Student: The target is an archaeal muconolactone isomerase domain-containing protein: MDFLVLMKLSEEGVGETVEENRNILEKLIIPSIEELEKMEKKNMVRGGFFEGQRSAAFIFSVSSGEELDDILAALPISAVFGMESIPIESIGDALERDRKALESLRKA

The starting minibinder is: MRRKFEFSPKIIRLIIKILVKGEDSEELGEELVEEIKRAGLKNRFYKKLLLRVFRKNSRAKRELEEYYR

All structures and shifts in binding here are computed, not measured.

In the first round, does Arg3His in the binder hurt or help binding?

Tutor: It is predicted to hurt. On the binder's strand, Arg3 makes a backbone hydrogen bond with target Ser85 and a salt bridge with target Asp69. Histidine keeps only the backbone bond, probably because it is shorter and mostly uncharged.

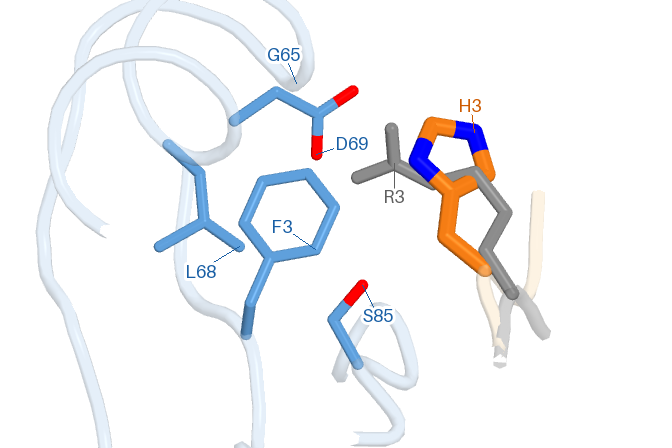
Arg3His near target Asp69 and Ser85, with the old side chain gray, the new one orange and target residues blue. Throughout, dashed lines are the polar contacts of just the one model drawn; a bond that most other predictions lack is treated as absent in the text.

Student: Would swapping the best design so far for the Phe45Leu variant improve it?

Tutor: No, a large setback is predicted. Phe45, in the binder's third helix, rests against target Asp69, Leu72, Ala73 and Ser78. The smaller leucine reaches only Asp69 and Ala73, and binder Leu49 and Arg52 also lose their hold on that alanine.

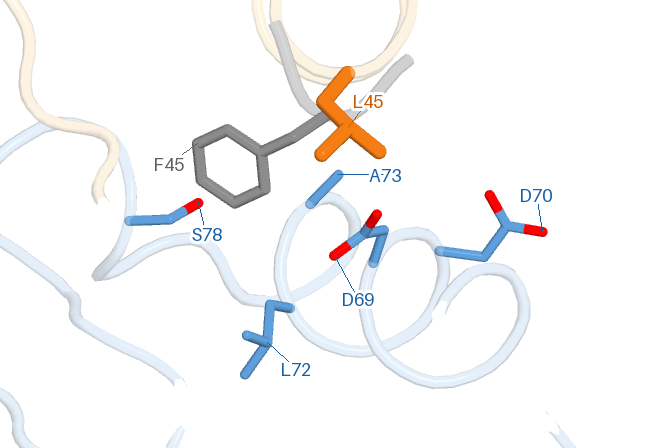
Phe45Leu with target Asp69, Leu72, Ala73 and Ser78.

Student: Is Arg13Met deleterious to binding?

Tutor: Yes, deleterious in the prediction. From the binder's first helix, Arg13 forms salt bridges with target Glu16 and Glu20 and a hydrogen bond to the backbone of target Glu12. Uncharged methionine finds no lasting contact in this acidic patch.

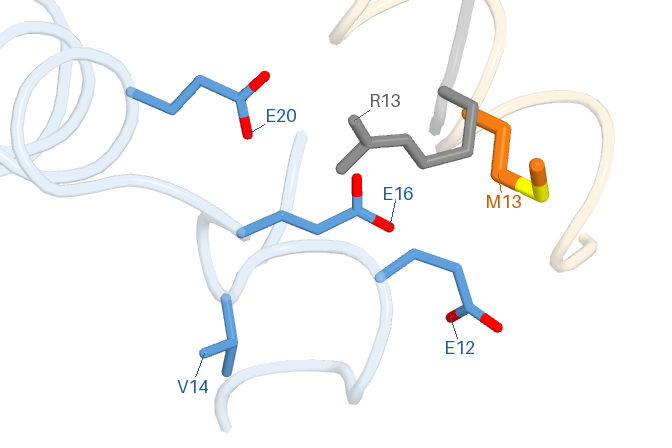
Arg13Met with target Glu12, Glu16 and Glu20.

Student: Is Arg44Ala likely to make the binder stickier?

Tutor: No, it is expected to be less sticky. Arg44, in the third helix, lies against target Glu66 and pairs with the charge of target Asp70. Alanine, with neither reach nor charge, loses both contacts.

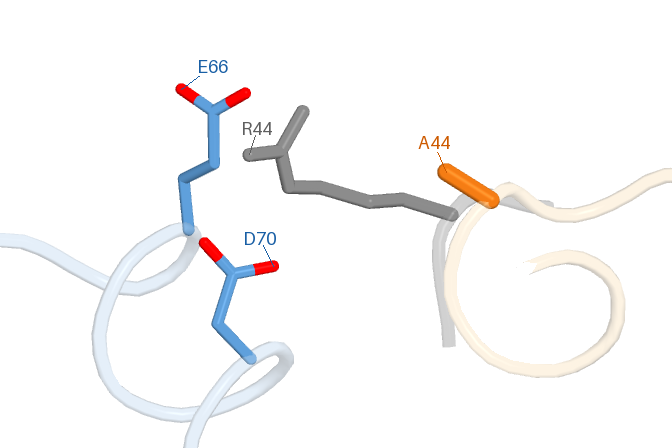
Arg44Ala with target Glu66 and Asp70.

Student: What is the verdict on Phe5Tyr?

Tutor: Beneficial, as modelled, and it is carried forward. This strand position keeps its backbone bond with target Met83, while tyrosine adds hydrogen bonds to target Asp69 and Ser85 and settles against target Leu72, Met83 and Ser85. A few contacts elsewhere fade, but the new hydroxyl plausibly anchors the ring well enough to outweigh that.

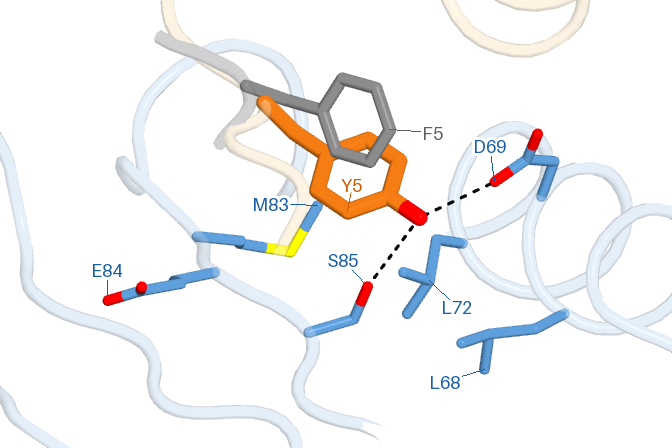
Phe5Tyr with target Asp69, Leu72, Met83 and Ser85.

Student: Does adding Lys21Asn hurt or help?

Tutor: It helps predicted binding and joins Tyr5 in the best design so far. This first-helix position trades a salt bridge with target Glu20 for a hydrogen bond. Meanwhile binder Arg13 picks up contacts with target Glu12 and Glu16, including a salt bridge to the latter, so the benefit may be indirect.

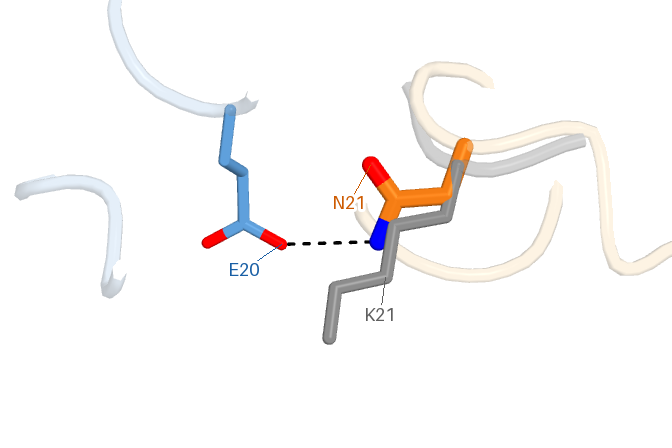
Lys21Asn with target Glu20.

Student: Would moving to the Arg44Tyr variant be an improvement?

Tutor: No, it is a major computed setback. Tyrosine hydrogen-bonds to target Asp70 but gives up the salt bridge there and the contact with target Glu66. Binder Tyr5 also loses part of its grip, suggesting that the disturbance spreads.

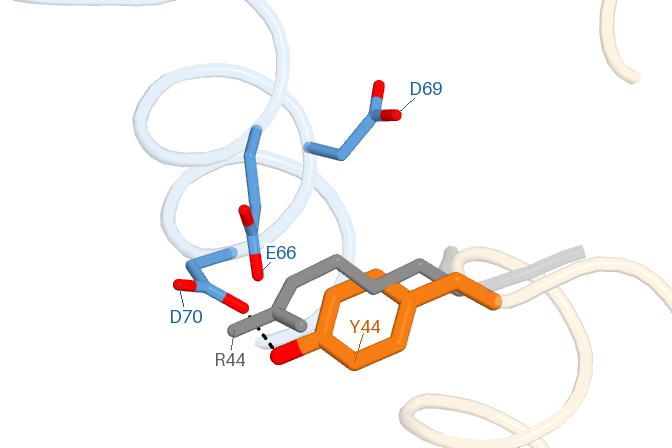
Arg44Tyr with target Glu66, Asp69 and Asp70.

Student: Is Arg44Lys deleterious?

Tutor: Yes, severely so by prediction. Lysine stays positive, but its salt bridge goes to target Glu66 instead of Asp70, and binder Tyr5 loses its packing against target Leu72 and Met83. Charge alone seems insufficient here; arginine's longer reach and broad tip may matter too.

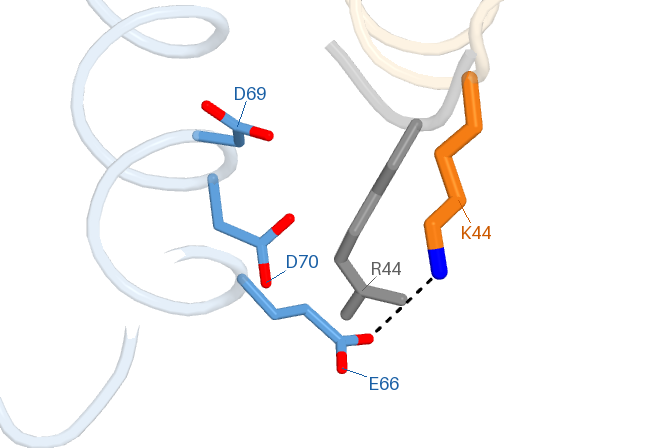
Arg44Lys with target Glu66, Asp69 and Asp70.

Student: Is Met1Tyr likely to make the binder stickier?

Tutor: No, the prediction is less sticky. Either residue at this end of the binder only grazes target Ser85 and Pro87, so the contacts don't explain the loss.

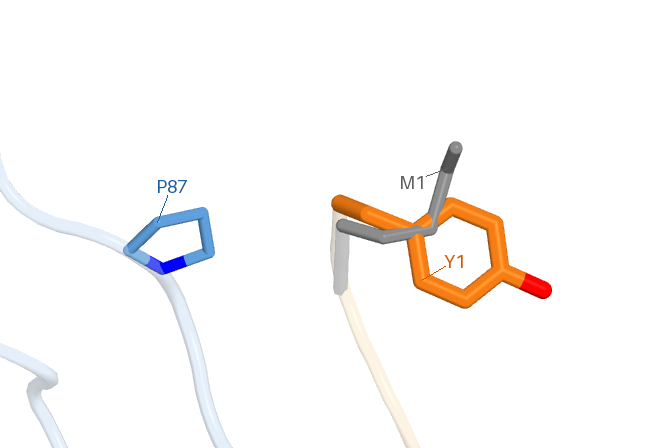
Met1Tyr with target Pro87.

Student: And the verdict on Tyr5Phe?

Tutor: Detrimental to modelled binding. Phenylalanine keeps the backbone bond with target Met83 and touches target Asp69, but the hydrogen bonds to target Asp69 and Ser85 vanish along with tyrosine's packing. This reversal again points to the hydroxyl.

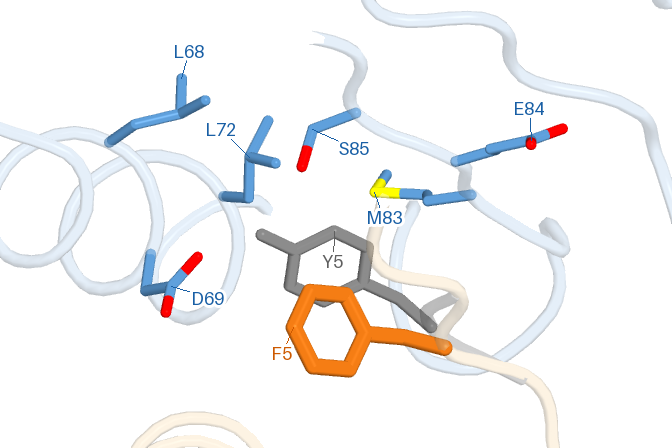
Tyr5Phe with target Asp69, Leu72, Met83 and Ser85.

Student: Does Ile16Val hurt or help?

Tutor: Neither, in the prediction, so Ile16 stays. From the first helix it touches target Gly13, Glu20 and Val80, whereas the shorter valine touches only Glu20. The other contacts apparently add little.

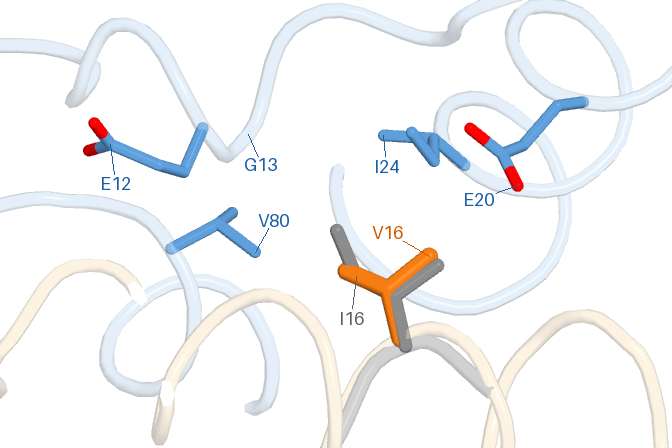
Ile16Val with target Gly13, Glu20 and Val80.

Student: Would the Ile12Asn variant improve on the best design so far?

Tutor: No, a setback is expected. Ile12, also in the first helix, leans on target Glu12. Asparagine instead hydrogen-bonds to the backbone of target Ala79, and binder Arg13 stops packing against that glutamate too. The new bond probably cannot repay the lost packing.

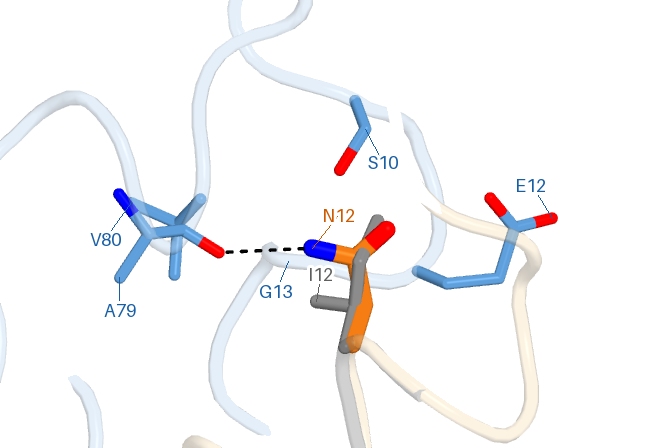
Ile12Asn with target Glu12 and Ala79.

Student: Is Arg13Glu deleterious?

Tutor: Yes, it is computed to be deleterious. The salt bridges with target Glu16 and Glu20 disappear, and glutamate holds on to nothing among these like charges. Since neutral methionine also falls short, losing arginine's interactions may matter more than any repulsion.

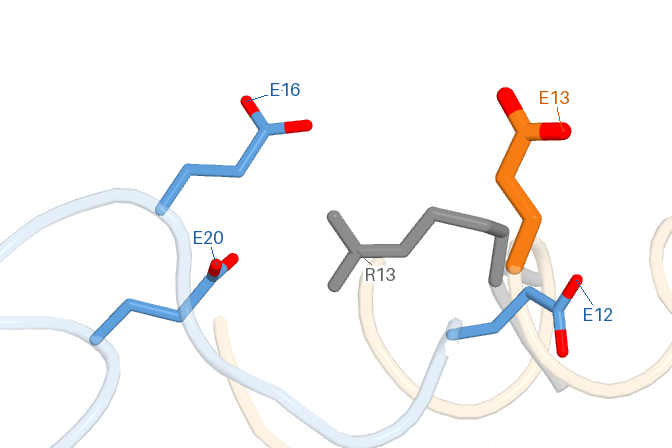
Arg13Glu with target Glu12, Glu16 and Glu20.

Student: Should we expect a stickier binder from Lys48Tyr?

Tutor: No, it is predicted to be far less sticky. Both residues touch target Asp70 from the third helix, but tyrosine removes a positive charge beside that acid. Binder Arg44, Phe45 and Leu49 all lose some packing, so the bulky ring may unsettle how the helix sits.

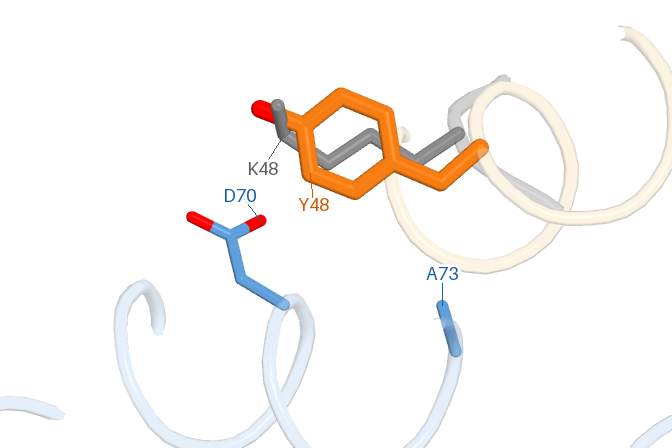
Lys48Tyr with target Asp70 and Ala73.

Student: What is the verdict on Phe45Asn?

Tutor: Strongly detrimental, as computed. The ring now spans target Asp69, Leu72, Ala73, Ser78 and Met83, while small, polar asparagine keeps only Asp69. Binder Arg44 and Lys48 also let go of target Asp70. Together with leucine, this suggests that the site needs a large aromatic surface.

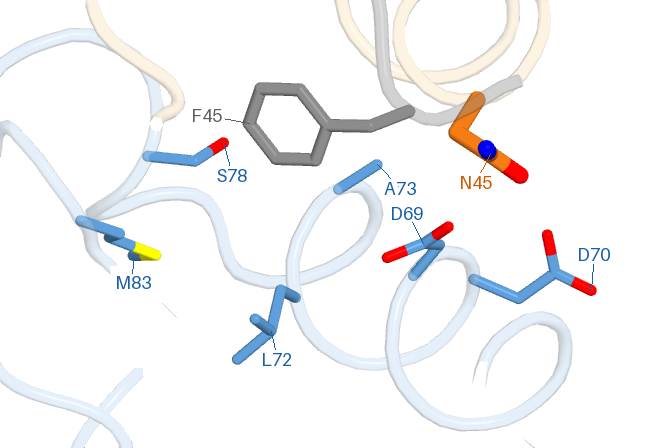
Phe45Asn with target Asp69, Leu72, Ala73, Ser78 and Met83.

Student: Does Phe7His hurt or help?

Tutor: It hurts predicted binding. In the loop after the strand, histidine still touches target Ala79 and adds a hydrogen bond to the backbone of target Ser78, but binder Leu49 parts from target Ala73. Taking a more polar ring out of water may cost more than the bond returns.

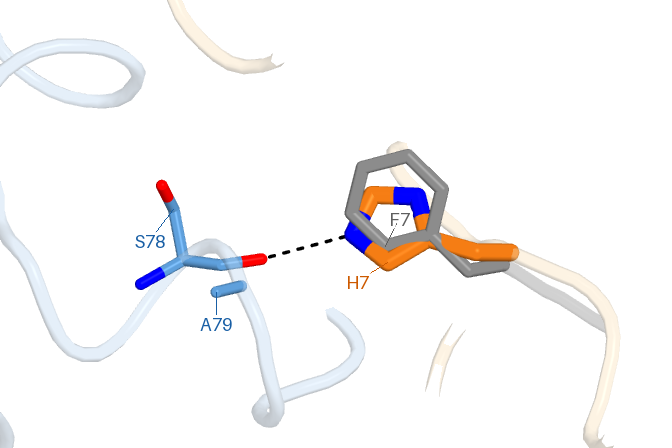
Phe7His with target Ser78 and Ala79.

Student: Would switching to the Leu49Phe variant improve the design?

Tutor: Yes, it is a predicted improvement and is carried forward. This third-helix position keeps its contacts with target Ala73 and Ser78 and now reaches target Ala79. The larger ring probably covers these small residues more fully.

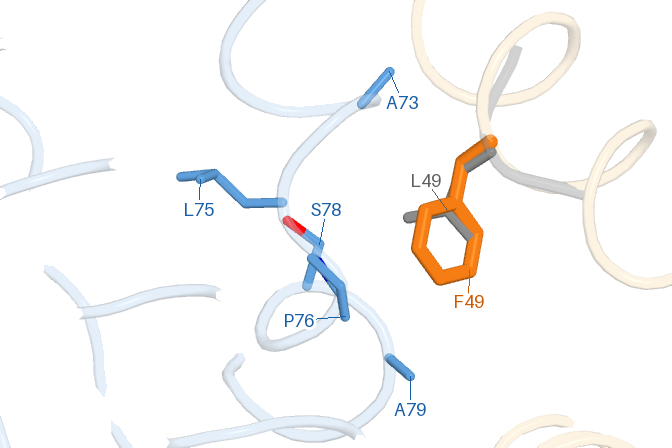
Leu49Phe with target Ala73, Ser78 and Ala79.

Student: Is Arg2Ile deleterious?

Tutor: No, it is modelled as neutral, and Arg2 stays. This loop position exchanges a salt bridge with target Glu84 for packing against it, while still touching target Ile86. The trade appears even.

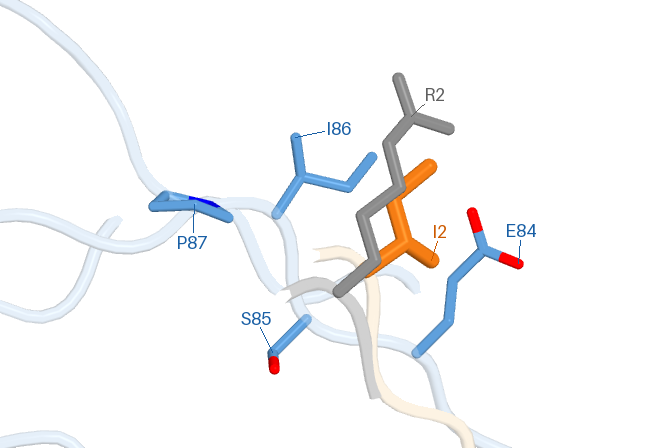
Arg2Ile with target Glu84 and Ile86.

Student: Is Arg38Lys likely to make the binder stickier?

Tutor: No, binding is expected to be about the same, so Arg38 stays. Neither side chain, in the binder's second helix, keeps in contact with the target.

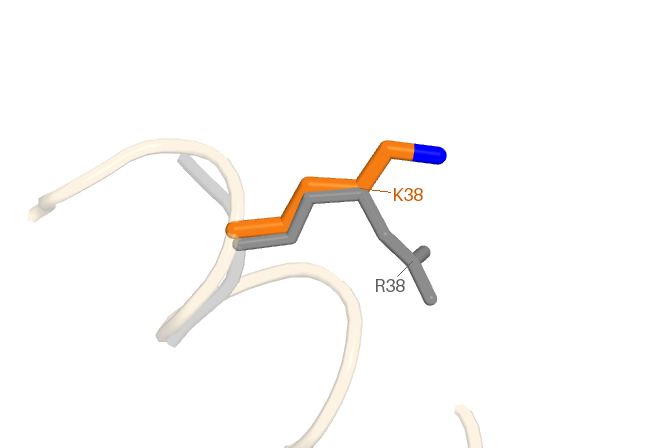
Arg38Lys, with no target residue near enough to be drawn.

Student: Which design is best overall?

Tutor: The one carrying Phe5Tyr + Lys21Asn + Leu49Phe. It has a confidently modelled interface and is predicted to bind far better than the start: MRRKYEFSPKIIRLIIKILVNGEDSEELGEELVEEIKRAGLKNRFYKKFLLRVFRKNSRAKRELEEYYR

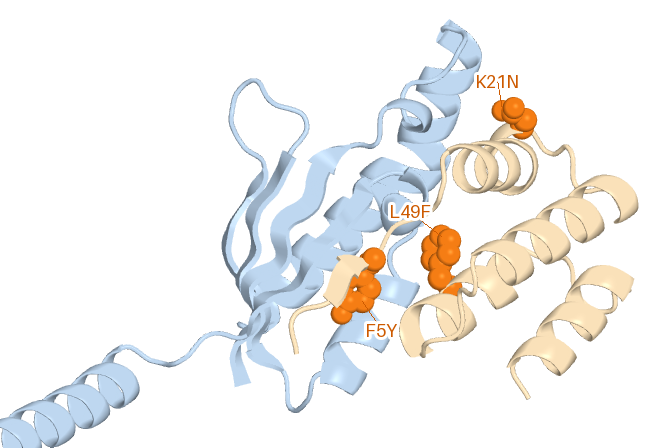
The whole final complex, with the target pale blue, the binder pale orange and side chains that differ from the start as orange spheres.

Student: So what does this target want from a binder?

Tutor: The predictions favor an aromatic core flanked by positive charges. In the binder, Tyr5 adds side-chain hydrogen bonds and packing to the strand pairing, while Phe7, Phe45 and Phe49 together cover target Leu72, Ala73, Ser78 and Ala79. Around them, binder Arg3 meets target Asp69, binder Arg44 and Lys48 meet target Asp70, and binder Arg13 faces target Glu16 and Glu20. Charge is not favored everywhere, since neutral asparagine does better than lysine at binder position 21.

Binder positions 2, 16 and 38 tolerate the changes tried. The predictions argue against shrinking the binder's Phe45, putting polar residues at Phe7 or Ile12, placing tyrosine at position 1, or removing the flanking charges. At binder position 44 they favor arginine itself, even over lysine.